# Fitting an antibody Fv to a FeoA-like domain, swap by swap

The chemical problem at this site is that nonpolar and charged groups sit side by side. The target, a ferrous iron transporter FeoA-like domain-containing protein from Acidobacteriota, presents a patch of methionine, valine and proline, with histidines on one side and a glutamate and several arginines on the other. A binder has to cover the greasy part while leaving the polar groups with partners or access to water.

Target sequence: MALSQLEIGKVGVVSTLDLPDDVQHHLMHMGFVPEARVIALRRAPAGDPTVYAIDGLEIALRRDTACSIHIRRASDDLEGQP

Starting Fv: VH: EVQLQESGPSLVKPSQTLSLTCSVTGDSISLHTWSWIRKFPGNKLEYMGYINDSGSTAYHPSLKSRISITRDTSKNQHYLQLSSVTTEDTATYYCANQYKGYWGEGTLVTVSA VL: DIVLTQSPATLSVTPGDSVSLSCRASQSVSLYLHWYQQKSHESPRLLIKYASILQSGIPSRFSGSGSGTDFTLSINSVETEDFGMYFCQQTRTNPYTFGGGTKLEIK

Modelled complex:
Amino acid sequence: MALSQLEIGKVGVVSTLDLPDDVQHHLMHMGFVPEARVIALRRAPAGDPTVYAIDGLEIALRRDTACSIHIRRASDDLEGQP
Amino acid sequence: EVQLQESGPSLVKPSQTLSLTCSVTGDSISLHTWSWIRKFPGNKLEYMGYINDSGSTAYHPSLKSRISITRDTSKNQHYLQLSSVTTEDTATYYCANQYKGYWGEGTLVTVSA
Amino acid sequence: DIVLTQSPATLSVTPGDSVSLSCRASQSVSLYLHWYQQKSHESPRLLIKYASILQSGIPSRFSGSGSGTDFTLSINSVETEDFGMYFCQQTRTNPYTFGGGTKLEIK
């Protein structure tokens, strides 16, 4: 799924970035690399941008960027829940 | 601080199953992808496969028929099983979290009659 | 499988020299190329991830560059602790593969 589809309060895990190399490198330097955990924190009143927590930082991304960051949803496969 | 420790027998006979445990302290294994890598005599490294946070696995195609990577989240351990070993499976085996750059110390496994 | 060819196989230098190690992929790996150091009887140590991103805790004298098929690890002013083996690894295509290594040794 795309990062732009991650609901507020939910956790995703980055899988791939489908972006030009220089943009991809910039996002990677901010912590958006495969296996990074990302949380959608809040969305601006107009519905864009969304603020994400990643690598101890809060980063605002517009939907047109976030839609090119591919993730898988976390938490559905955790074991040991009471 | 996250630490990884491989354990298991150092000697395995041909045709048997090699079984190794990776014990992880300082982090929950259910939140990460964990890999097995081996280093052959002569300094050749081979990526064997992984188990991700959802429990899904991917394996090196040449090992797919003989390899199993599993986990027990209650013990915070993940496991390597490699069946039908030959002397060509003699190597130092590492468990790792490549995303974070954490590696175990490695354990030498010798396959010999 | 993607073959990673590292050159030179051995590099003999004096501490204080600056050096470059090459890794060439048989087909494009984009930015999915990583550099490791391994000293005798130690585990691999991640130096550079995704071609050019310095791993936390690694000295700034290490740097990486390249994309696609041609990659370089640079060490500016080699220190005595830097001698050992250096491997590149690609993680774009399964199976993930390592290069054959470059030995950095004292002259």

Numbering runs sequentially along each chain and follows no antibody scheme. Binder residues are marked VH or VL. All structures and effects here are computational, so each verdict comes from a prediction and none from an assay. Every candidate is compared with the parent sequence, meaning the best design up to that point.

## VH Y99N and VL S30G

The first candidate combines VH Y99N in CDR-H3 with VL S30G in CDR-L1, and predicted binding is far weaker. In the parent sequence, VH Y99 lies against target V33, E35 and A36, where a loop runs into a strand, while VL S30 only grazes target D21 and Q24. After the swaps, the Fv cannot be placed reliably. Losing the large ring is the likelier cause, but glycine could also loosen CDR-L1, and this pair does not separate the two.

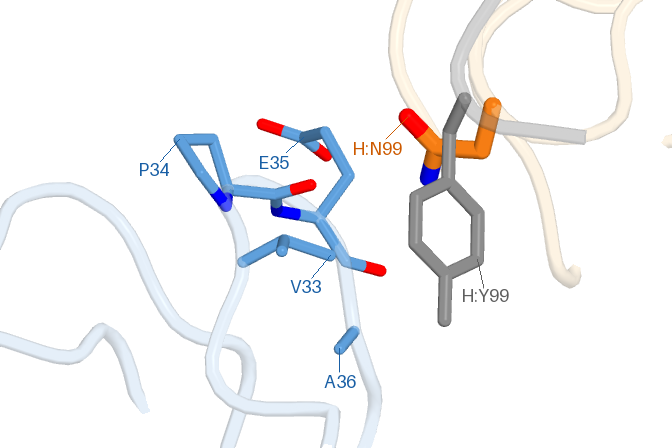
VH Y99N beside target V33, P34, E35 and A36, with the old side chain in gray, the new one in orange and target residues in blue. Throughout, dashed lines are the polar contacts of just the one model drawn; the discussion ignores those that don't recur across predictions.

## VL Y50F

Removing a hydroxyl from CDR-L2 with VL Y50F leaves computed binding about the same. Phenylalanine covers target M28, V33 and P34 just as tyrosine does, which suggests that the ring does the work on this nonpolar patch. Elsewhere, VL Y32 picks up target P34, while VH Y99 loses touch with target V33 and A36. The swap is not kept.

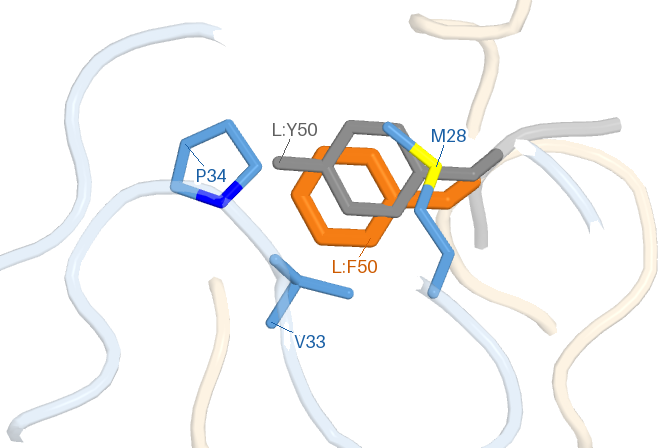
VL Y50F with target M28, V33 and P34.

## VL S52E

With VL S52E, also in CDR-L2, the modelled interaction gets weaker. Serine hydrogen-bonds to H25 on the target helix. Glutamate keeps that bond and adds packing against the same histidine, and VL Y32 gains contact with target P34, so the contacts do not explain the loss. One possibility is the cost of partly burying a negative charge. The parent sequence stands.

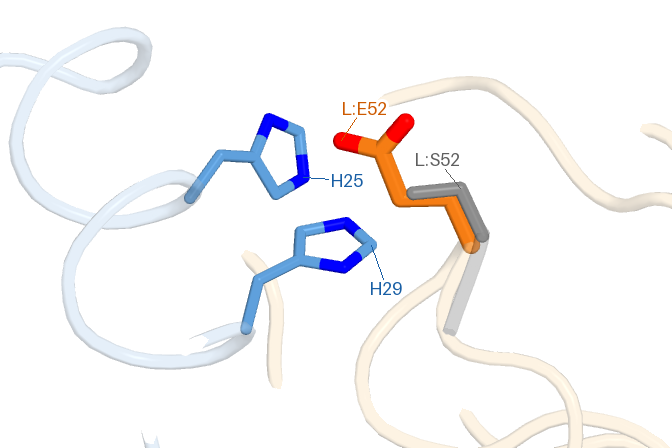
VL S52E near target H25 and H29.

## VH Y99S

This candidate carries VH Y99S alone, and computed binding goes down sharply. No dependable bound arrangement emerges, so there are no new contacts to inspect. Serine is presumably too small and polar to replace the surface that tyrosine lays over target V33, E35 and A36. Here the loss can be pinned on this one position, and the tyrosine stays.

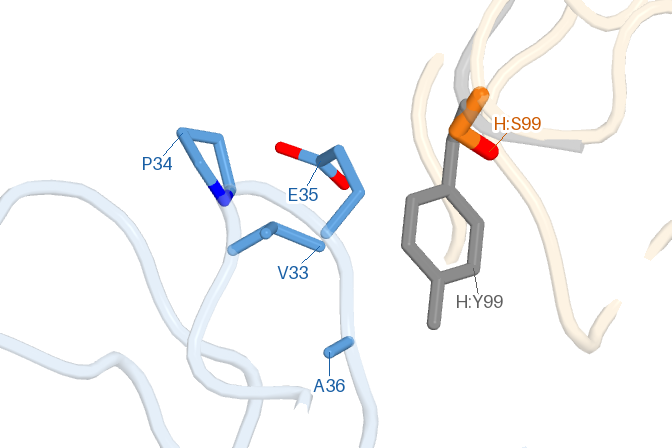
VH Y99S with target V33, P34, E35 and A36.

## VH N52Q and VH Y99L

Pairing VH N52Q in CDR-H2 with VH Y99L makes little difference to predicted binding. Glutamine rests against target R72 as asparagine does. Leucine keeps only target E35 of the tyrosine's three partners, and VL Y32 gains target P34. Set beside serine and asparagine, leucine suggests that VH position 99 needs nonpolar bulk more than an aromatic ring as such, although the glutamine could be masking a cost. Neither swap is carried forward.

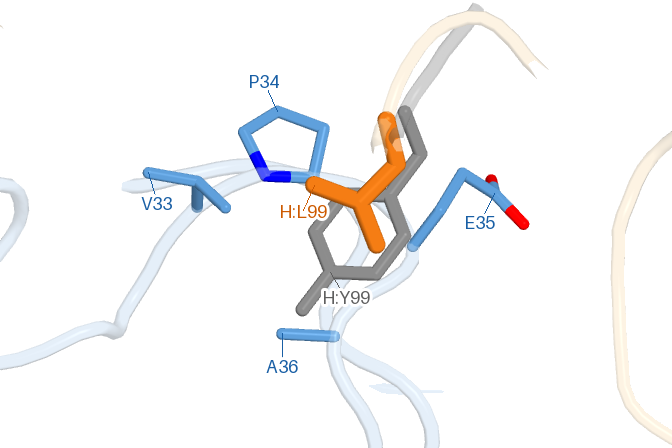
VH Y99L alongside target V33, P34, E35 and A36.

## VH S54Q

Predicted binding is stronger with VH S54Q in CDR-H2. The serine has no consistent contact with the target, whereas the longer glutamine lies along target R72 and hydrogen-bonds to the backbone of target R73. Extra reach, ending in an amide that can pair with a strand backbone, probably accounts for the gain. Meanwhile VH N52 gives up its packing against target R72, and VL Y32 meets target P34. This candidate becomes the parent sequence.

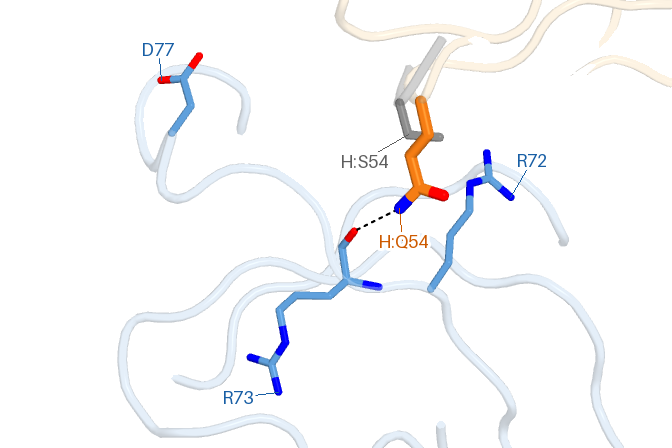
VH S54Q with target R72, R73 and D77.

## VH L31F

Putting a ring into CDR-H1 with VH L31F leaves the modelled interaction essentially unchanged. Leucine only brushes target R37, while phenylalanine settles against both R37 and Q81 of the target. These partners are polar, and Q81 lies near the chain's end, where it may be too mobile to reward extra packing. Leucine is retained.

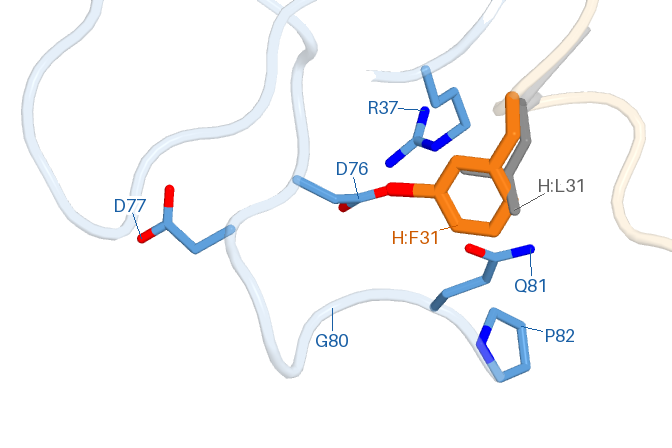
VH L31F among target R37, D76, D77, G80, Q81 and P82.

## VH D53E

VH D53E lengthens an acidic CDR-H2 side chain by one methylene, and computed binding goes up. Both aspartate and glutamate form a salt bridge with target R72, and both sit near the like charge of target E35. The new contact is glutamate's packing against target V13. That contact, perhaps with a more comfortable salt bridge, seems to outweigh a lost hydrogen bond between VL S30 and target Q24. The swap joins VH S54Q in the parent sequence.

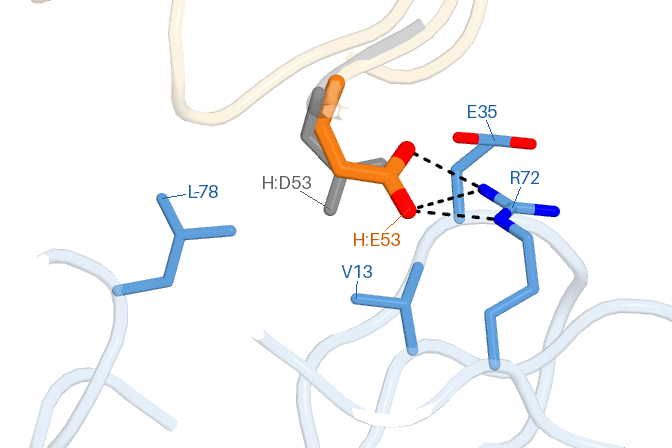
VH D53E with target V13, E35, R72 and L78.

## VL Y32E

The modelled interaction gets much weaker when CDR-L1 takes VL Y32E. In the parent sequence, this tyrosine hydrogen-bonds to target Q24 and leans on target M28 and P34. With glutamate, the prediction settles on no trustworthy complex. A reasonable inference is that the swap strips a ring from the nonpolar patch and offers a poorly suited charge in its place. It is discarded.

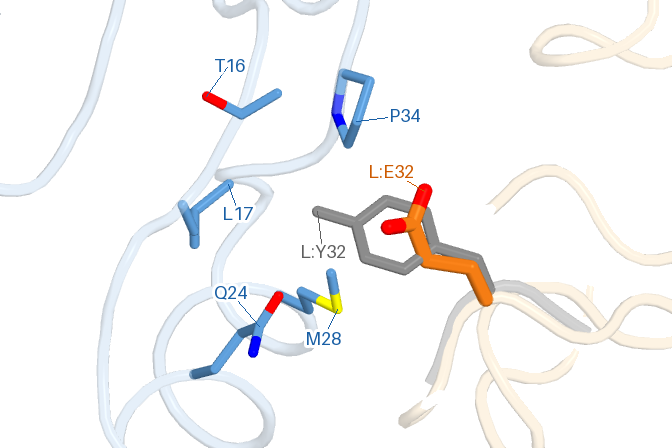
VL Y32E laid onto the parent sequence's pose, with target T16, L17, Q24, M28 and P34.

## VL I53L

Exchanging isomers in CDR-L2, VL I53L holds predicted binding about level. Leucine sits against M28 and H29 of the target helix, the same partners that isoleucine has. Moving the branch point appears to be tolerated when size and nonpolar character are preserved. The parent sequence keeps isoleucine.

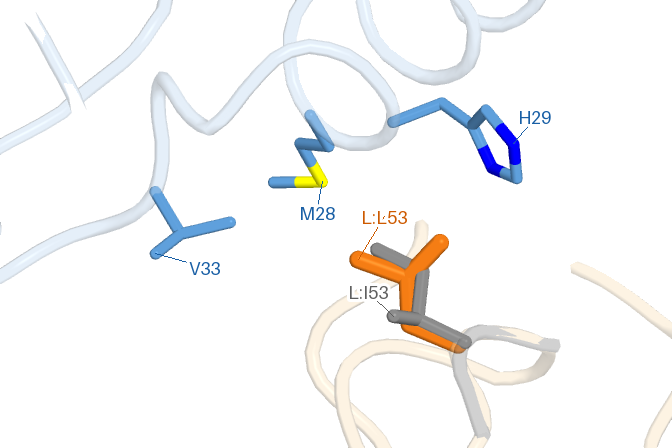
VL I53L beside target M28, H29 and V33.

## VH S30I

After VH S30I in CDR-H1, computed binding hardly moves. Neither serine nor isoleucine makes lasting contact with the target, so the added hydrocarbon apparently has nothing to bury itself against. This swap is left behind.

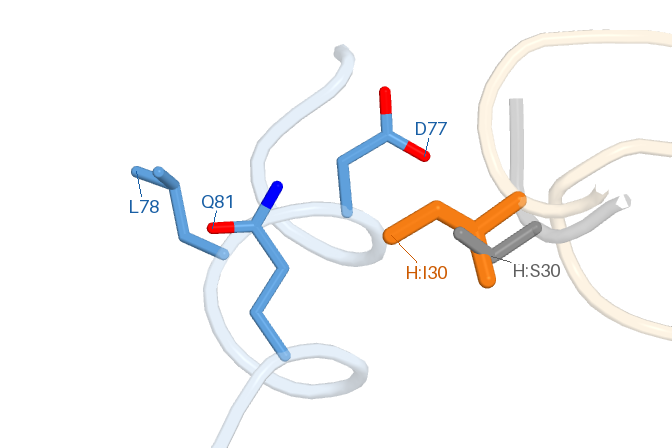
VH S30I with target D77, L78 and Q81.

## VH T33S and VL S52N

This candidate brings together VH T33S in CDR-H1 and VL S52N in CDR-L2, and the modelled interaction gets stronger. VH S33 preserves the threonine's hydrogen bond to target E35. VL N52 hydrogen-bonds to both H25 and H29 of the target, where serine reaches only H25. Other contacts appear too: the backbone of VH L31 bonds to target R37, the backbone of VL Y50 bonds to target H25, and VL L31 meets target D21.

A neutral amide spanning two histidines is an appealing explanation, especially given the weaker prediction for glutamate at that position. Neither swap is tested alone, however, so the credit belongs to the pair. Both enter the parent sequence.

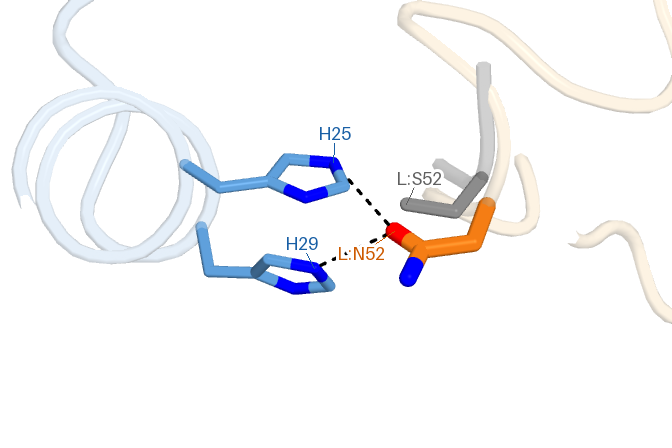
VL S52N with target H25 and H29.

## VH N52K

Adding a positive charge to CDR-H2 through VH N52K makes predicted binding weaker. The asparagine by now only skims target R72. Lysine packs against that arginine, but in doing so brings two positive groups together. Repulsion is the likely cost, which fits the apparent tolerance of neutral glutamine here in an earlier pair. Asparagine stays.

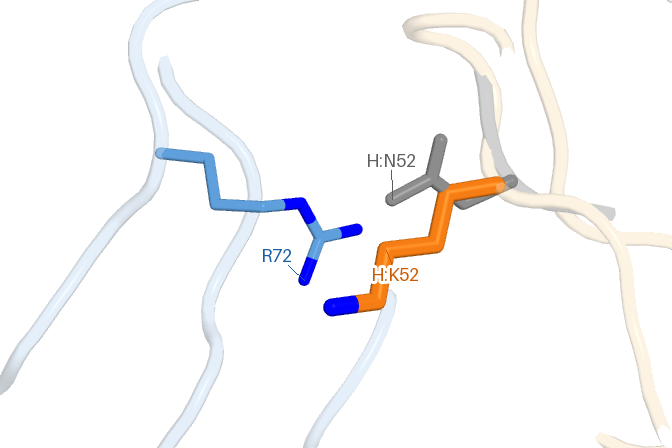
VH N52K next to target R72.

## VL I53V

VL I53V trims a single carbon, and computed binding goes down steeply. Isoleucine rests on target M28 and H29, but the valine candidate has no reliable placement to compare with it. Since leucine is tolerated, the position may need a side chain long enough to reach the helix, though that hardly explains so large an effect. The swap is dropped.

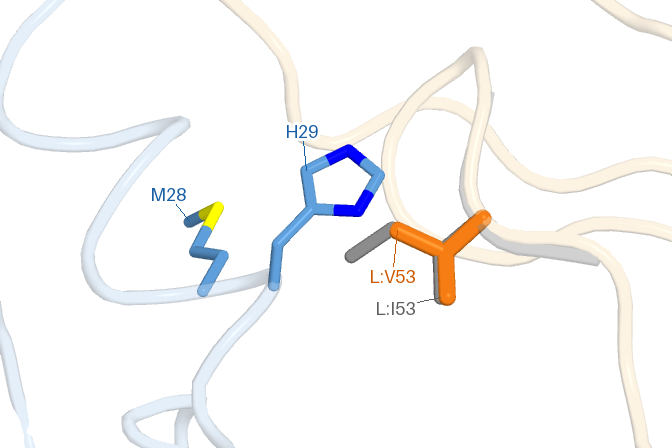
VL I53V laid onto the parent sequence's pose, with target M28 and H29.

## VH Q54N and VL Y32N

With VH Q54N and VL Y32N together, predicted binding is far weaker. The shorter VH N54 loses the hydrogen bond to the target R73 backbone and merely grazes target R72 and S75. VL N32 holds no steady contact, giving up the tyrosine's bond to target Q24 and its packing on target M28. Nearby, VL S30 and VL L31 both let go of target D21. Each swap plausibly contributes, but their shares cannot be separated, and neither is kept.

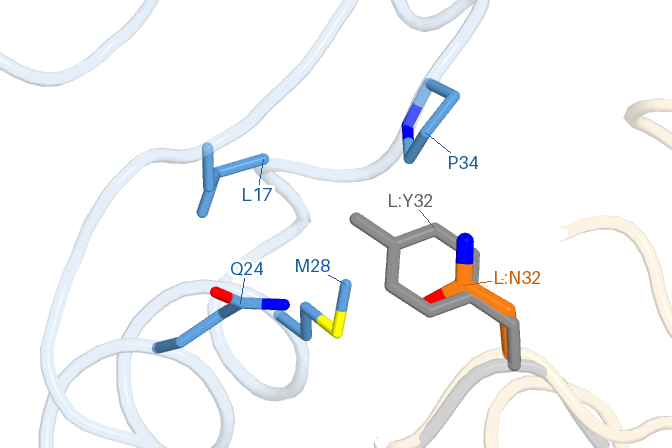
VL Y32N with target L17, Q24, M28 and P34.

## VH T33S, VH D53E, VH S54Q and VL S52N together

The best design overall carries these four swaps, and its predicted binding is far stronger than that of the starting Fv, with a confidently modelled interface.

Final Fv: VH: EVQLQESGPSLVKPSQTLSLTCSVTGDSISLHSWSWIRKFPGNKLEYMGYINEQGSTAYHPSLKSRISITRDTSKNQHYLQLSSVTTEDTATYYCANQYKGYWGEGTLVTVSA VL: DIVLTQSPATLSVTPGDSVSLSCRASQSVSLYLHWYQQKSHESPRLLIKYANILQSGIPSRFSGSGSGTDFTLSINSVETEDFGMYFCQQTRTNPYTFGGGTKLEIK

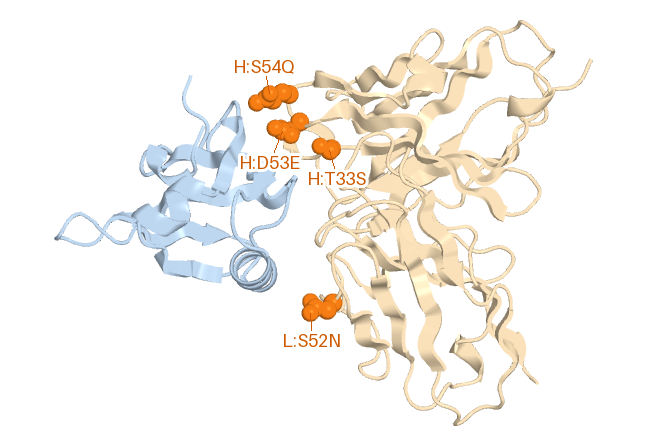
The whole final complex, with the target in pale blue, the binder in pale orange and the side chains that differ from the start as orange spheres.

## What this target wants from a binder

The predictions favor substantial, largely nonpolar side chains over target M28 and the stretch from V33 to A36. That means tyrosine at VL 32, an aromatic ring at VL 50, isoleucine or leucine at VL 53, and tyrosine at VH 99, where leucine may also serve.

Around that core, they favor polar groups with the right reach. Glutamate at VH 53 pairs with target R72 while touching target V13, and glutamine at VH 54 reaches the target R73 backbone. Asparagine at VL 52, facing target H25 and H29, is favored in combination with serine at VH 33, facing target E35.

The changes to avoid, by these predictions, are small polar residues at VH 99, loss of the ring at VL 32, shortening VL 53, a negative charge at VL 52 and a positive charge at VH 52. Extra hydrophobic bulk at VH 30 or VH 31 brings no computed benefit.